# Shaping a minibinder to a LysR-type helix-turn-helix domain

An arginine on a strand stands out in this otherwise largely helical site on an HTH LysR-type domain-containing protein. The binder facing it is a 72-residue, three-helix design.

Target sequence: MNLSKVDLNLFIVFDAIYTEANLTRAGQIVGITQPAVSNALARLRETFNDPLFVRTAQGMVPTPMAQNIIGPVRNALSLLRVSVQESRIFNPLQANKTFRISMTDQIGRAS

Starting binder: MLSEEELKEELKDLYLDAMVEFVNKEYKEKHGKFPYEDALKYMEKFTPKEYKKFIKFYEKKKEEYLKELKQQ

Predicted starting complex, target first:
Amino acid sequence: MNLSKVDLNLFIVFDAIYTEANLTRAGQIVGITQPAVSNALARLRETFNDPLFVRTAQGMVPTPMAQNIIGPVRNALSLLRVSVQESRIFNPLQANKTFRISMTDQIGRAS
Amino acid sequence: MLSEEELKEELKDLYLDAMVEFVNKEYKEKHGKFPYEDALKYMEKFTPKEYKKFIKFYEKKKEEYLKELKQQ
Repeated sequence: MNLSKVDLNLFIVFDAIYTEANLTRAGQIVGITQPAVSNALARLRETFNDPLFVRTAQGMVPTPMAQNIIGPVRNALSLLRVSVQESRIFNPLQANKTFRISMTDQIGRAS
Repeated sequence: MLSEEELKEELKDLYLDAMVEFVNKEYKEKHGKFPYEDALKYMEKFTPKEYKKFIKFYEKKKEEYLKELKQQ
């Protein structure tokens, strides 16, 4: 797999589709439109050469390929979230003198 | 078991998903890459022939979905 060719946002959308089993709800979770979700899925399908999800009466059901990769995908996303979490721990003093990467992420769930 | 409103929403979701899928496949076939950011905007440029192909593509997807619902 060529990671330099793969947009991280695609995997955020992949996880959202897997979780919600619905493209519109996945878009709501990520903060993008349903066509943007579908476009991300199209790029993922190209990357893995697999449908990844199929529409059924139970919603968007993952293929065996999607089931095999969701774990590694979630682990990778979790490692990135740890980076955000370490930034919060680093800022208990609210020093903010030399390390300021505040514009990239507010994913820490305000709610 | 879907309500009428839920089915309408699912069919709208399916239509938009099918359109994005179709546009990306057609574009990749012609240009060798996935450039499209807004399928609705790109669809405005469809020729009648391309539109007819999309409708057939969508109708097949819709039939498969409705068949799945009836088998529930």

That arginine is target R55, and at the start it forms salt bridges with E10, D13 and D17 of the binder's first helix. Every structure here, like every gain, loss or tie in binding, is a computational estimate rather than a measurement. Each variant makes substitutions in the best binder so far, the incumbent, and is compared with it.

## 1. D13E, E21D, Y36D, A39I

Besides pairing with target R55, D13 hydrogen-bonds to target T24 and Q34. The backbone of Y36 bonds to target N39, while E21 and A39 have no lasting partners.

The set is predicted to boost binding and becomes the incumbent. E13 keeps its partners and adds hydrogen bonds to target N22 and the backbone of L23 and T24. I39 grazes target N39, D21 and D36 make no lasting contact, and binder Y65 leaves target T56. Glutamate's extra reach is a plausible cause, though it is not tested alone.

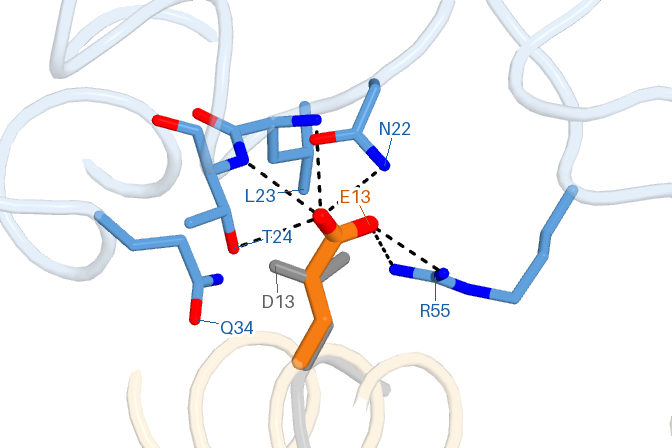
D13E, with the old side chain gray, the new one orange, and target N22, L23, T24, Q34 and R55 blue. Only one of the repeated predictions is pictured each time, with dashes for its possible hydrogen bonds; a bond that most other predictions lack is treated as absent in the text.

## 2. E10Q, L14K, D17A

All three first-helix residues meet target R55: E10 and D17 through salt bridges, L14 through packing. D17 also touches target L23 and hydrogen-bonds to S38.

Predicted binding is greatly diminished, and no reliable complex emerges. Removing two acids and adding a lysine probably leaves this face too positive for the arginine.

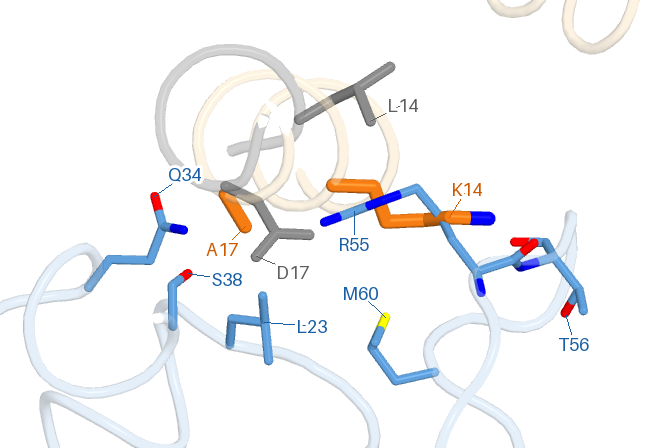
D17A and L14K overlaid on the incumbent's pose, near target L23, S38 and R55.

## 3. F34L, I39L, L69R

F34, in a loop, rests against target R43 and E46. I39 grazes target N39, and L69 in the third helix meets target A57.

Together these are predicted to diminish binding sharply, leaving the binder's position uncertain. Leucine may be a poor replacement for the broad ring at 34, or arginine for a nonpolar contact at 69.

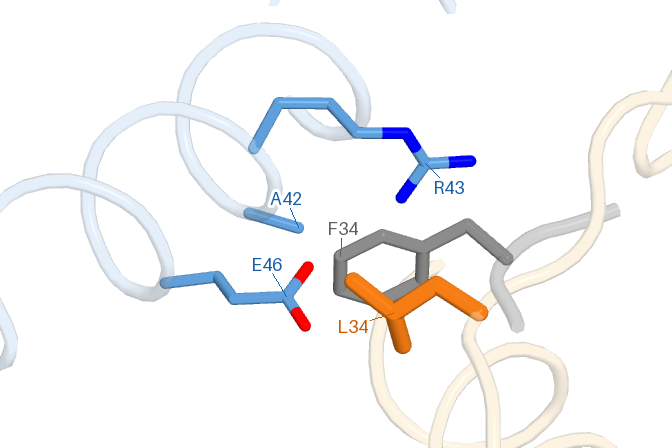
F34L beside target A42, R43 and E46.

## 4. L14M, L16Q, E68H, L69A

L14 lies against target R55, L16 against Q34 and P35, and L69 against A57. E68 brushes target residues 55 to 57.

The variant is predicted to diminish binding. M14 preserves its contact, but Q16 and A69 only skim their partners, H68 has none, and binder Q72 leaves target A57. Thinner nonpolar packing is the likely cost.

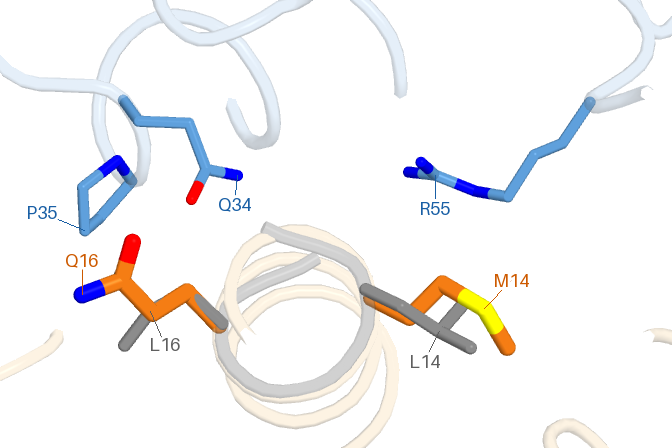
L16Q and L14M with target Q34, P35 and R55.

## 5. E10D, D17T, F34R

E10 and D17 pair with target R55, while F34 covers target R43 and E46.

The prediction is much diminished binding, without a dependable pose. Threonine cannot form a salt bridge, the shorter acid at 10 may fall short, and R34 brings positive charge toward target R43. Any of these could contribute.

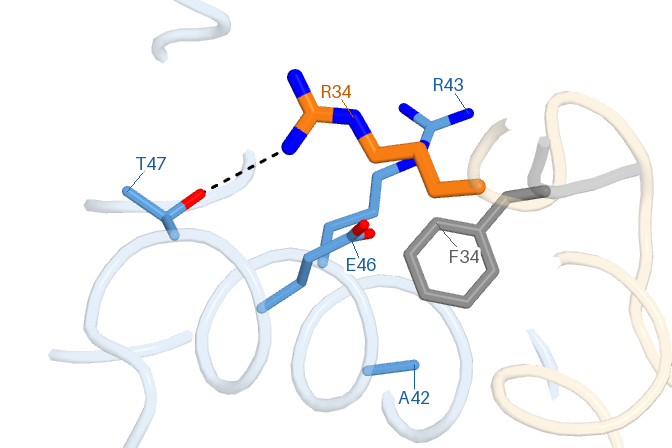
F34R next to target A42, R43, E46 and T47.

## 6. V20E

V20 sits on the first helix, against target P35, S38 and N39.

This single substitution is predicted to diminish binding severely, and the binder finds no convincing placement. A longer, charged side chain probably cannot fit so close to the target helix, where it would also have to shed water.

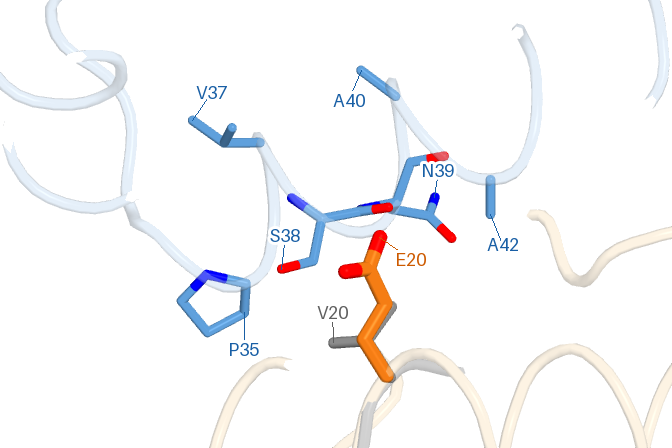
V20E overlaid on the incumbent's pose, facing target P35, S38, N39 and A42.

## 7. E13L, L16V, D17Q, F34Y

E13 bonds to target N22, L23, T24 and Q34 and, like D17, pairs with R55. L16 contacts target Q34 and P35, and F34 contacts R43 and E46.

Computed binding diminishes steeply, with no trustworthy arrangement. Two acids facing target R55 disappear, and leucine's side chain cannot hydrogen-bond, which could outweigh whatever happens at 16 and 34.

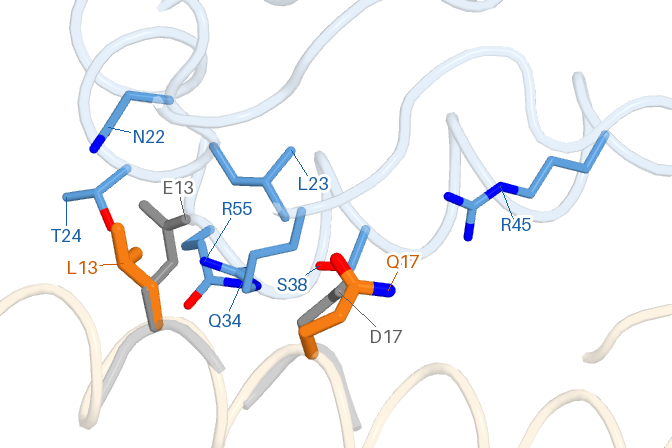
E13L and D17Q overlaid on the incumbent's pose, near target N22, T24, S38 and R55.

## 8. D17R, V20L, N24E, F34Y

D17 engages target L23, S38 and R55. V20 nestles against target P35, S38 and N39, N24 hydrogen-bonds to N39, and F34 meets R43 and E46.

A large loss of binding is predicted, and the complex is unresolved. R17 would be expected to repel target R55, while L20 may crowd the target helix.

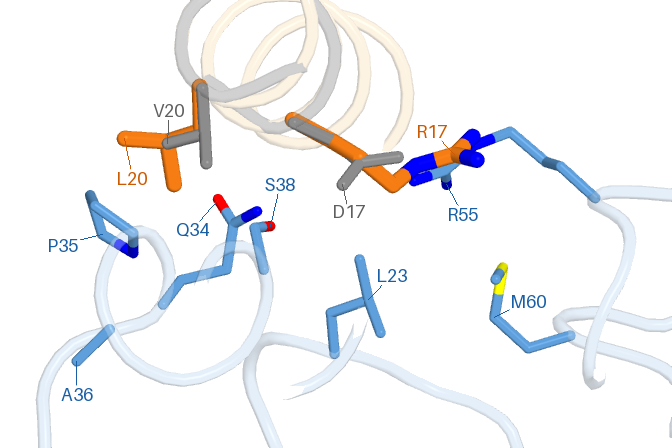
V20L and D17R overlaid on the incumbent's pose, by target P35, S38 and R55.

## 9. V20N, K28Y, L69V

V20 touches target P35, S38 and N39, K28 forms a salt bridge with target E46, and L69 contacts target A57.

These too are predicted to diminish binding greatly, and no clear pose results. A polar amide may suit the close quarters at 20 poorly, and tyrosine gives up the charge pair at 28.

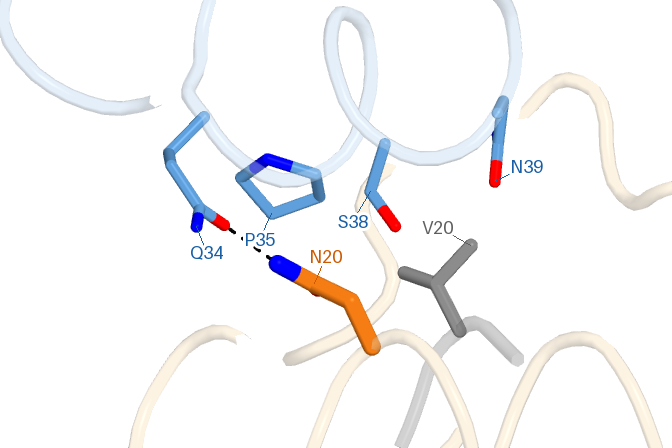
V20N with target Q34, P35, S38 and N39.

## 10. E13D, V20A, K49E, E68S

E13 links target residues 22 to 24 with Q34 and R55, and V20 contacts target P35, S38 and N39. K49 has no lasting partner, and E68 brushes target residues 55 to 57.

On balance, predicted binding diminishes. D13 retains only target T24 and Q34, and A20 only S38. E49 stays uninvolved and S68 skims target R55. Binder D17 loses its bond to target S38, but D17 and D21 gain salt bridges to target R45, and binder N24 reaches target A42. Shortening residue 13 may cost more than this rearrangement returns.

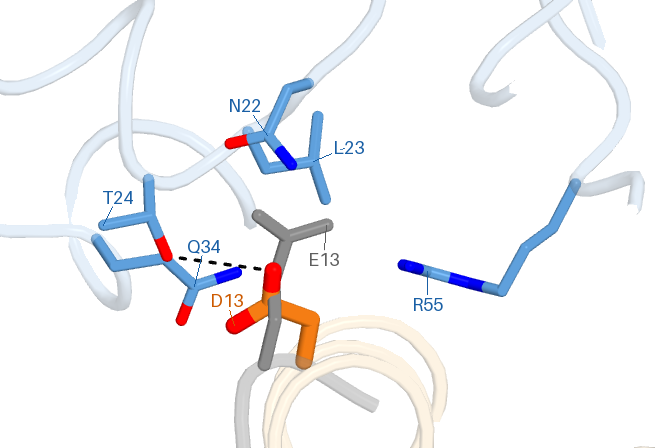
E13D among target N22, L23, T24, Q34 and R55.

## 11. K12Y, E13D, L14K, E68K

K12 grazes target Q34. E13 bonds to target residues 22 to 24 and pairs with R55, which L14 leans on and E68 lightly touches.

The combination is predicted to diminish binding heavily, and its docking is indeterminate. Two new lysines near target R55, alongside a shortened acid, suggest charge repulsion.

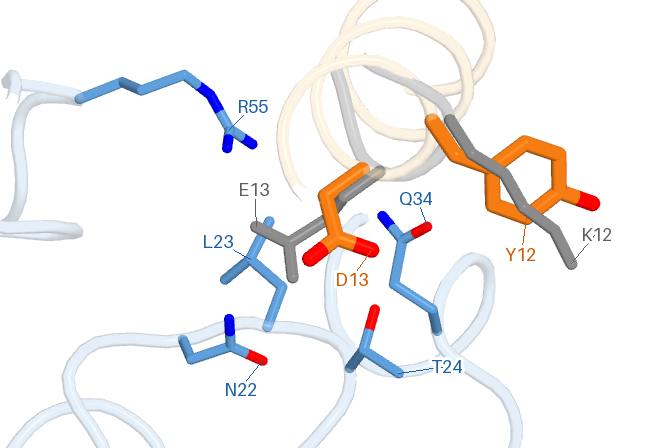
E13D and K12Y overlaid on the incumbent's pose, near target T24, Q34 and R55.

## 12. E13Y, L14I, F34M, E68F

E13 holds its hydrogen-bond network and salt bridge, with L14 and, loosely, E68 also beside target R55. F34 lies over target R43 and E46.

Binding is expected to diminish markedly, with no credible complex. A bulky, neutral tyrosine is unlikely to reproduce the bonds of E13, although the other substitutions may share responsibility.

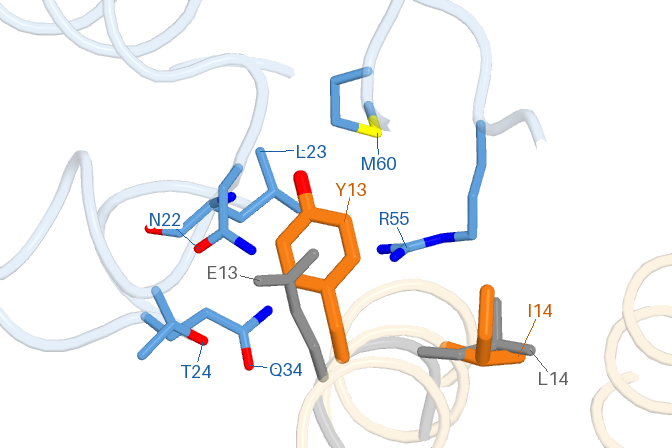
E13Y and L14I overlaid on the incumbent's pose, by target N22, T24, Q34 and R55.

## 13. D17Y, P35W, E68V

D17 contacts target L23, S38 and R55. The binder's loop residue P35 just reaches target R43, and E68 skims target residues 55 to 57.

Here predicted binding is far diminished and the pose unreliable. Tyrosine removes a salt bridge and adds bulk at the center of the interface, while tryptophan could reshape the loop.

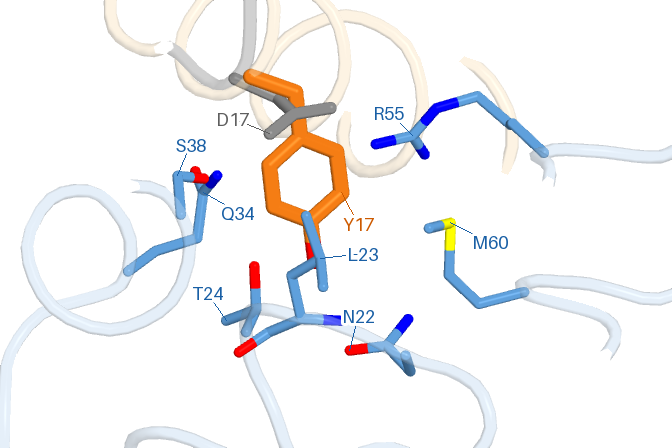
D17Y overlaid on the incumbent's pose, near target L23, S38 and R55.

## 14. E13A, L14F, K28L, Q72R

E13 and K28 form salt bridges with target R55 and E46, respectively. L14 rests on target R55, and the terminal Q72 on target A57.

The variant is predicted to diminish binding substantially and has no well-defined placement. Losing both charge pairs, along with the side-chain hydrogen bonds of E13, is a likely explanation.

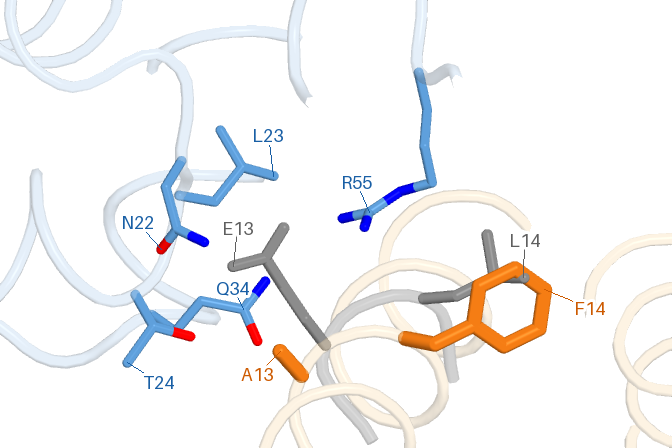
E13A and L14F with target N22, T24, Q34 and R55.

## 15. K12Y, P35T, Y65W

K12 lightly touches target Q34, as binder P35 does target R43. Y65, in the third helix, lies against target R55.

The three are predicted to diminish binding. Yet Y12 still grazes target Q34, the backbone of T35 bonds to target R43, and W65 keeps target R55 while adding packing and a hydrogen bond at T56. These contacts do not explain the decline.

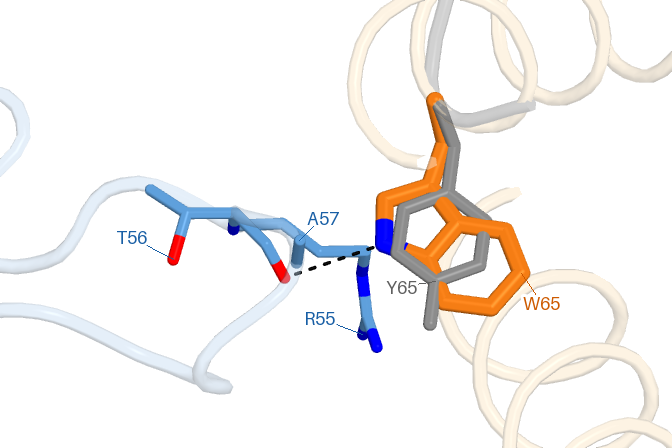
Y65W beside target R55, T56 and A57.

## 16. D17E, V20A, Y65F

D17 engages target L23, S38 and R55, V20 meets target P35, S38 and N39, and Y65 leans on target R55.

A boost in binding is predicted, making this the incumbent. E17 gives up the bond to target S38 but pairs with both R45 and R55. A20 touches only target S38, and F65 covers target R55 and T56. Binder D21, N24 and K25 gain target R45, A42 and E46, respectively, while E13 loses its bonds to target N22 and L23.

The R45 and A42 contacts also appear in variant 10, so the shared alanine may let the helix settle differently. The opposite outcomes caution against crediting it alone.

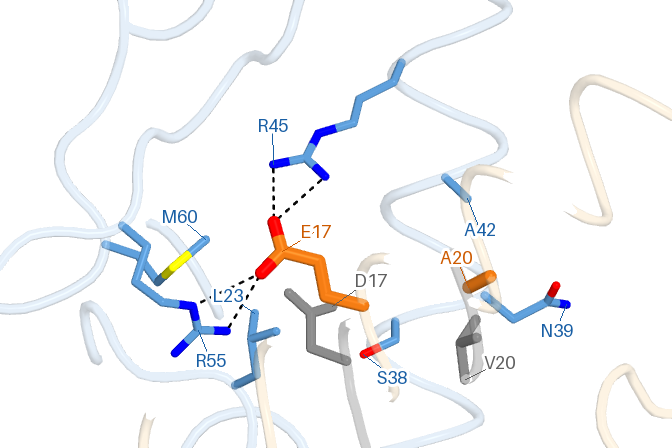
D17E and V20A with target L23, S38, R45 and R55.

## 17. L16Y

L16, on the first helix, lies against target Q34 and P35.

Tyrosine alone is predicted to boost binding, and the variant takes over as incumbent. Y16 keeps both partners, and binder I39 now rests firmly against target N39. A broad ring probably covers the glutamine and proline better than leucine does.

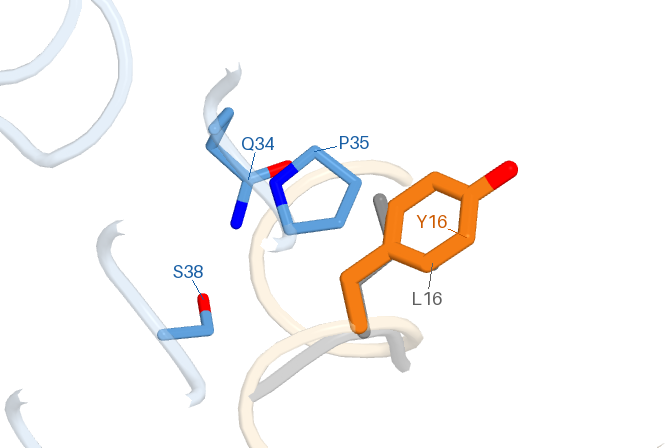
L16Y against target Q34, P35 and S38.

## 18. E13Q, L14Q, Y16F

E13 hydrogen-bonds to target T24 and Q34 and pairs with R55. L14 also contacts target R55, and Y16 covers target Q34 and P35.

Predicted binding diminishes sharply. Q14 and F16 keep their partners, Q13 hydrogen-bonds to target N22, L23, T24 and Q34, and binder E9 gains a bond to target T24. The salt bridge from 13 to target R55 is gone, however, suggesting that hydrogen bonds cannot replace the charge. The added polarity at 14 or the missing hydroxyl at 16 may also matter.

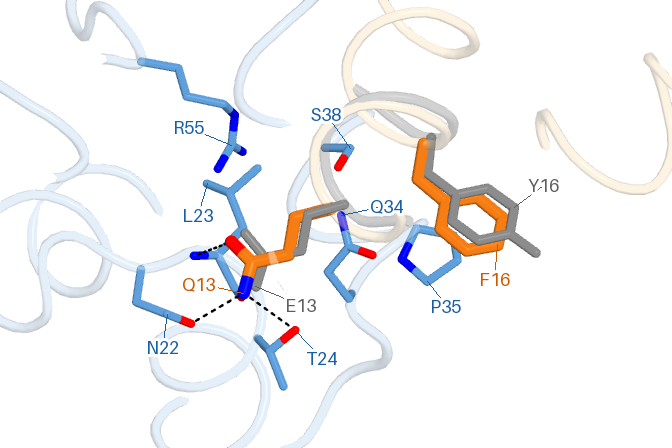
E13Q and Y16F with target N22, T24, Q34, P35 and R55.

## The resulting design

Variant 17 is the best overall, with a confidently modeled interface and a large predicted boost in binding over the start. It carries D13E, L16Y, D17E, V20A, E21D, Y36D, A39I and Y65F.

Final binder: MLSEEELKEELKELYYEAMADFVNKEYKEKHGKFPDEDILKYMEKFTPKEYKKFIKFYEKKKEEFLKELKQQ

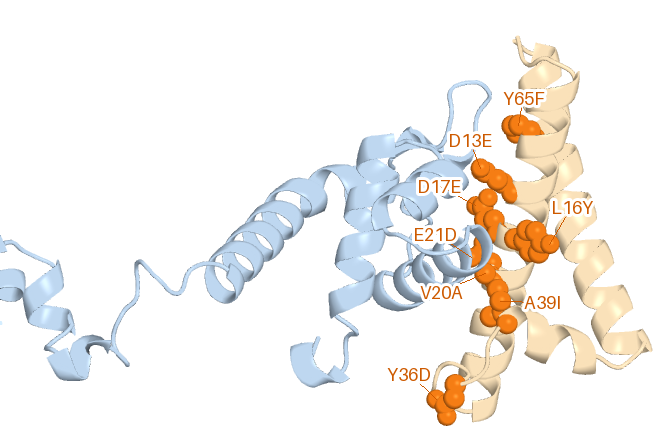
The final complex, with the target pale blue, the binder pale orange, and side chains that differ from the start as orange spheres.

## What this target wants

The predictions favor an acidic first helix facing the target's arginines. Glutamates at binder positions 10, 13 and 17 surround target R55, while E17 and D21 pair with target R45. Glutamate at 13 also hydrogen-bonds to target T24.

Around these charges, they favor tyrosine at 16 over target Q34 and P35, and a small nonpolar residue at 20 against target S38. Only those two positions are tested singly. The best design also has N24 bonding to target N39 and R43, with nonpolar support from L14 and F65 at target R55, F34 at R43 and E46, I39 at N39, and L69 at A57.

The predictions argue against neutralizing the acids at 13 or 17, placing positive charge near target R55, and putting a charged or larger side chain at 20.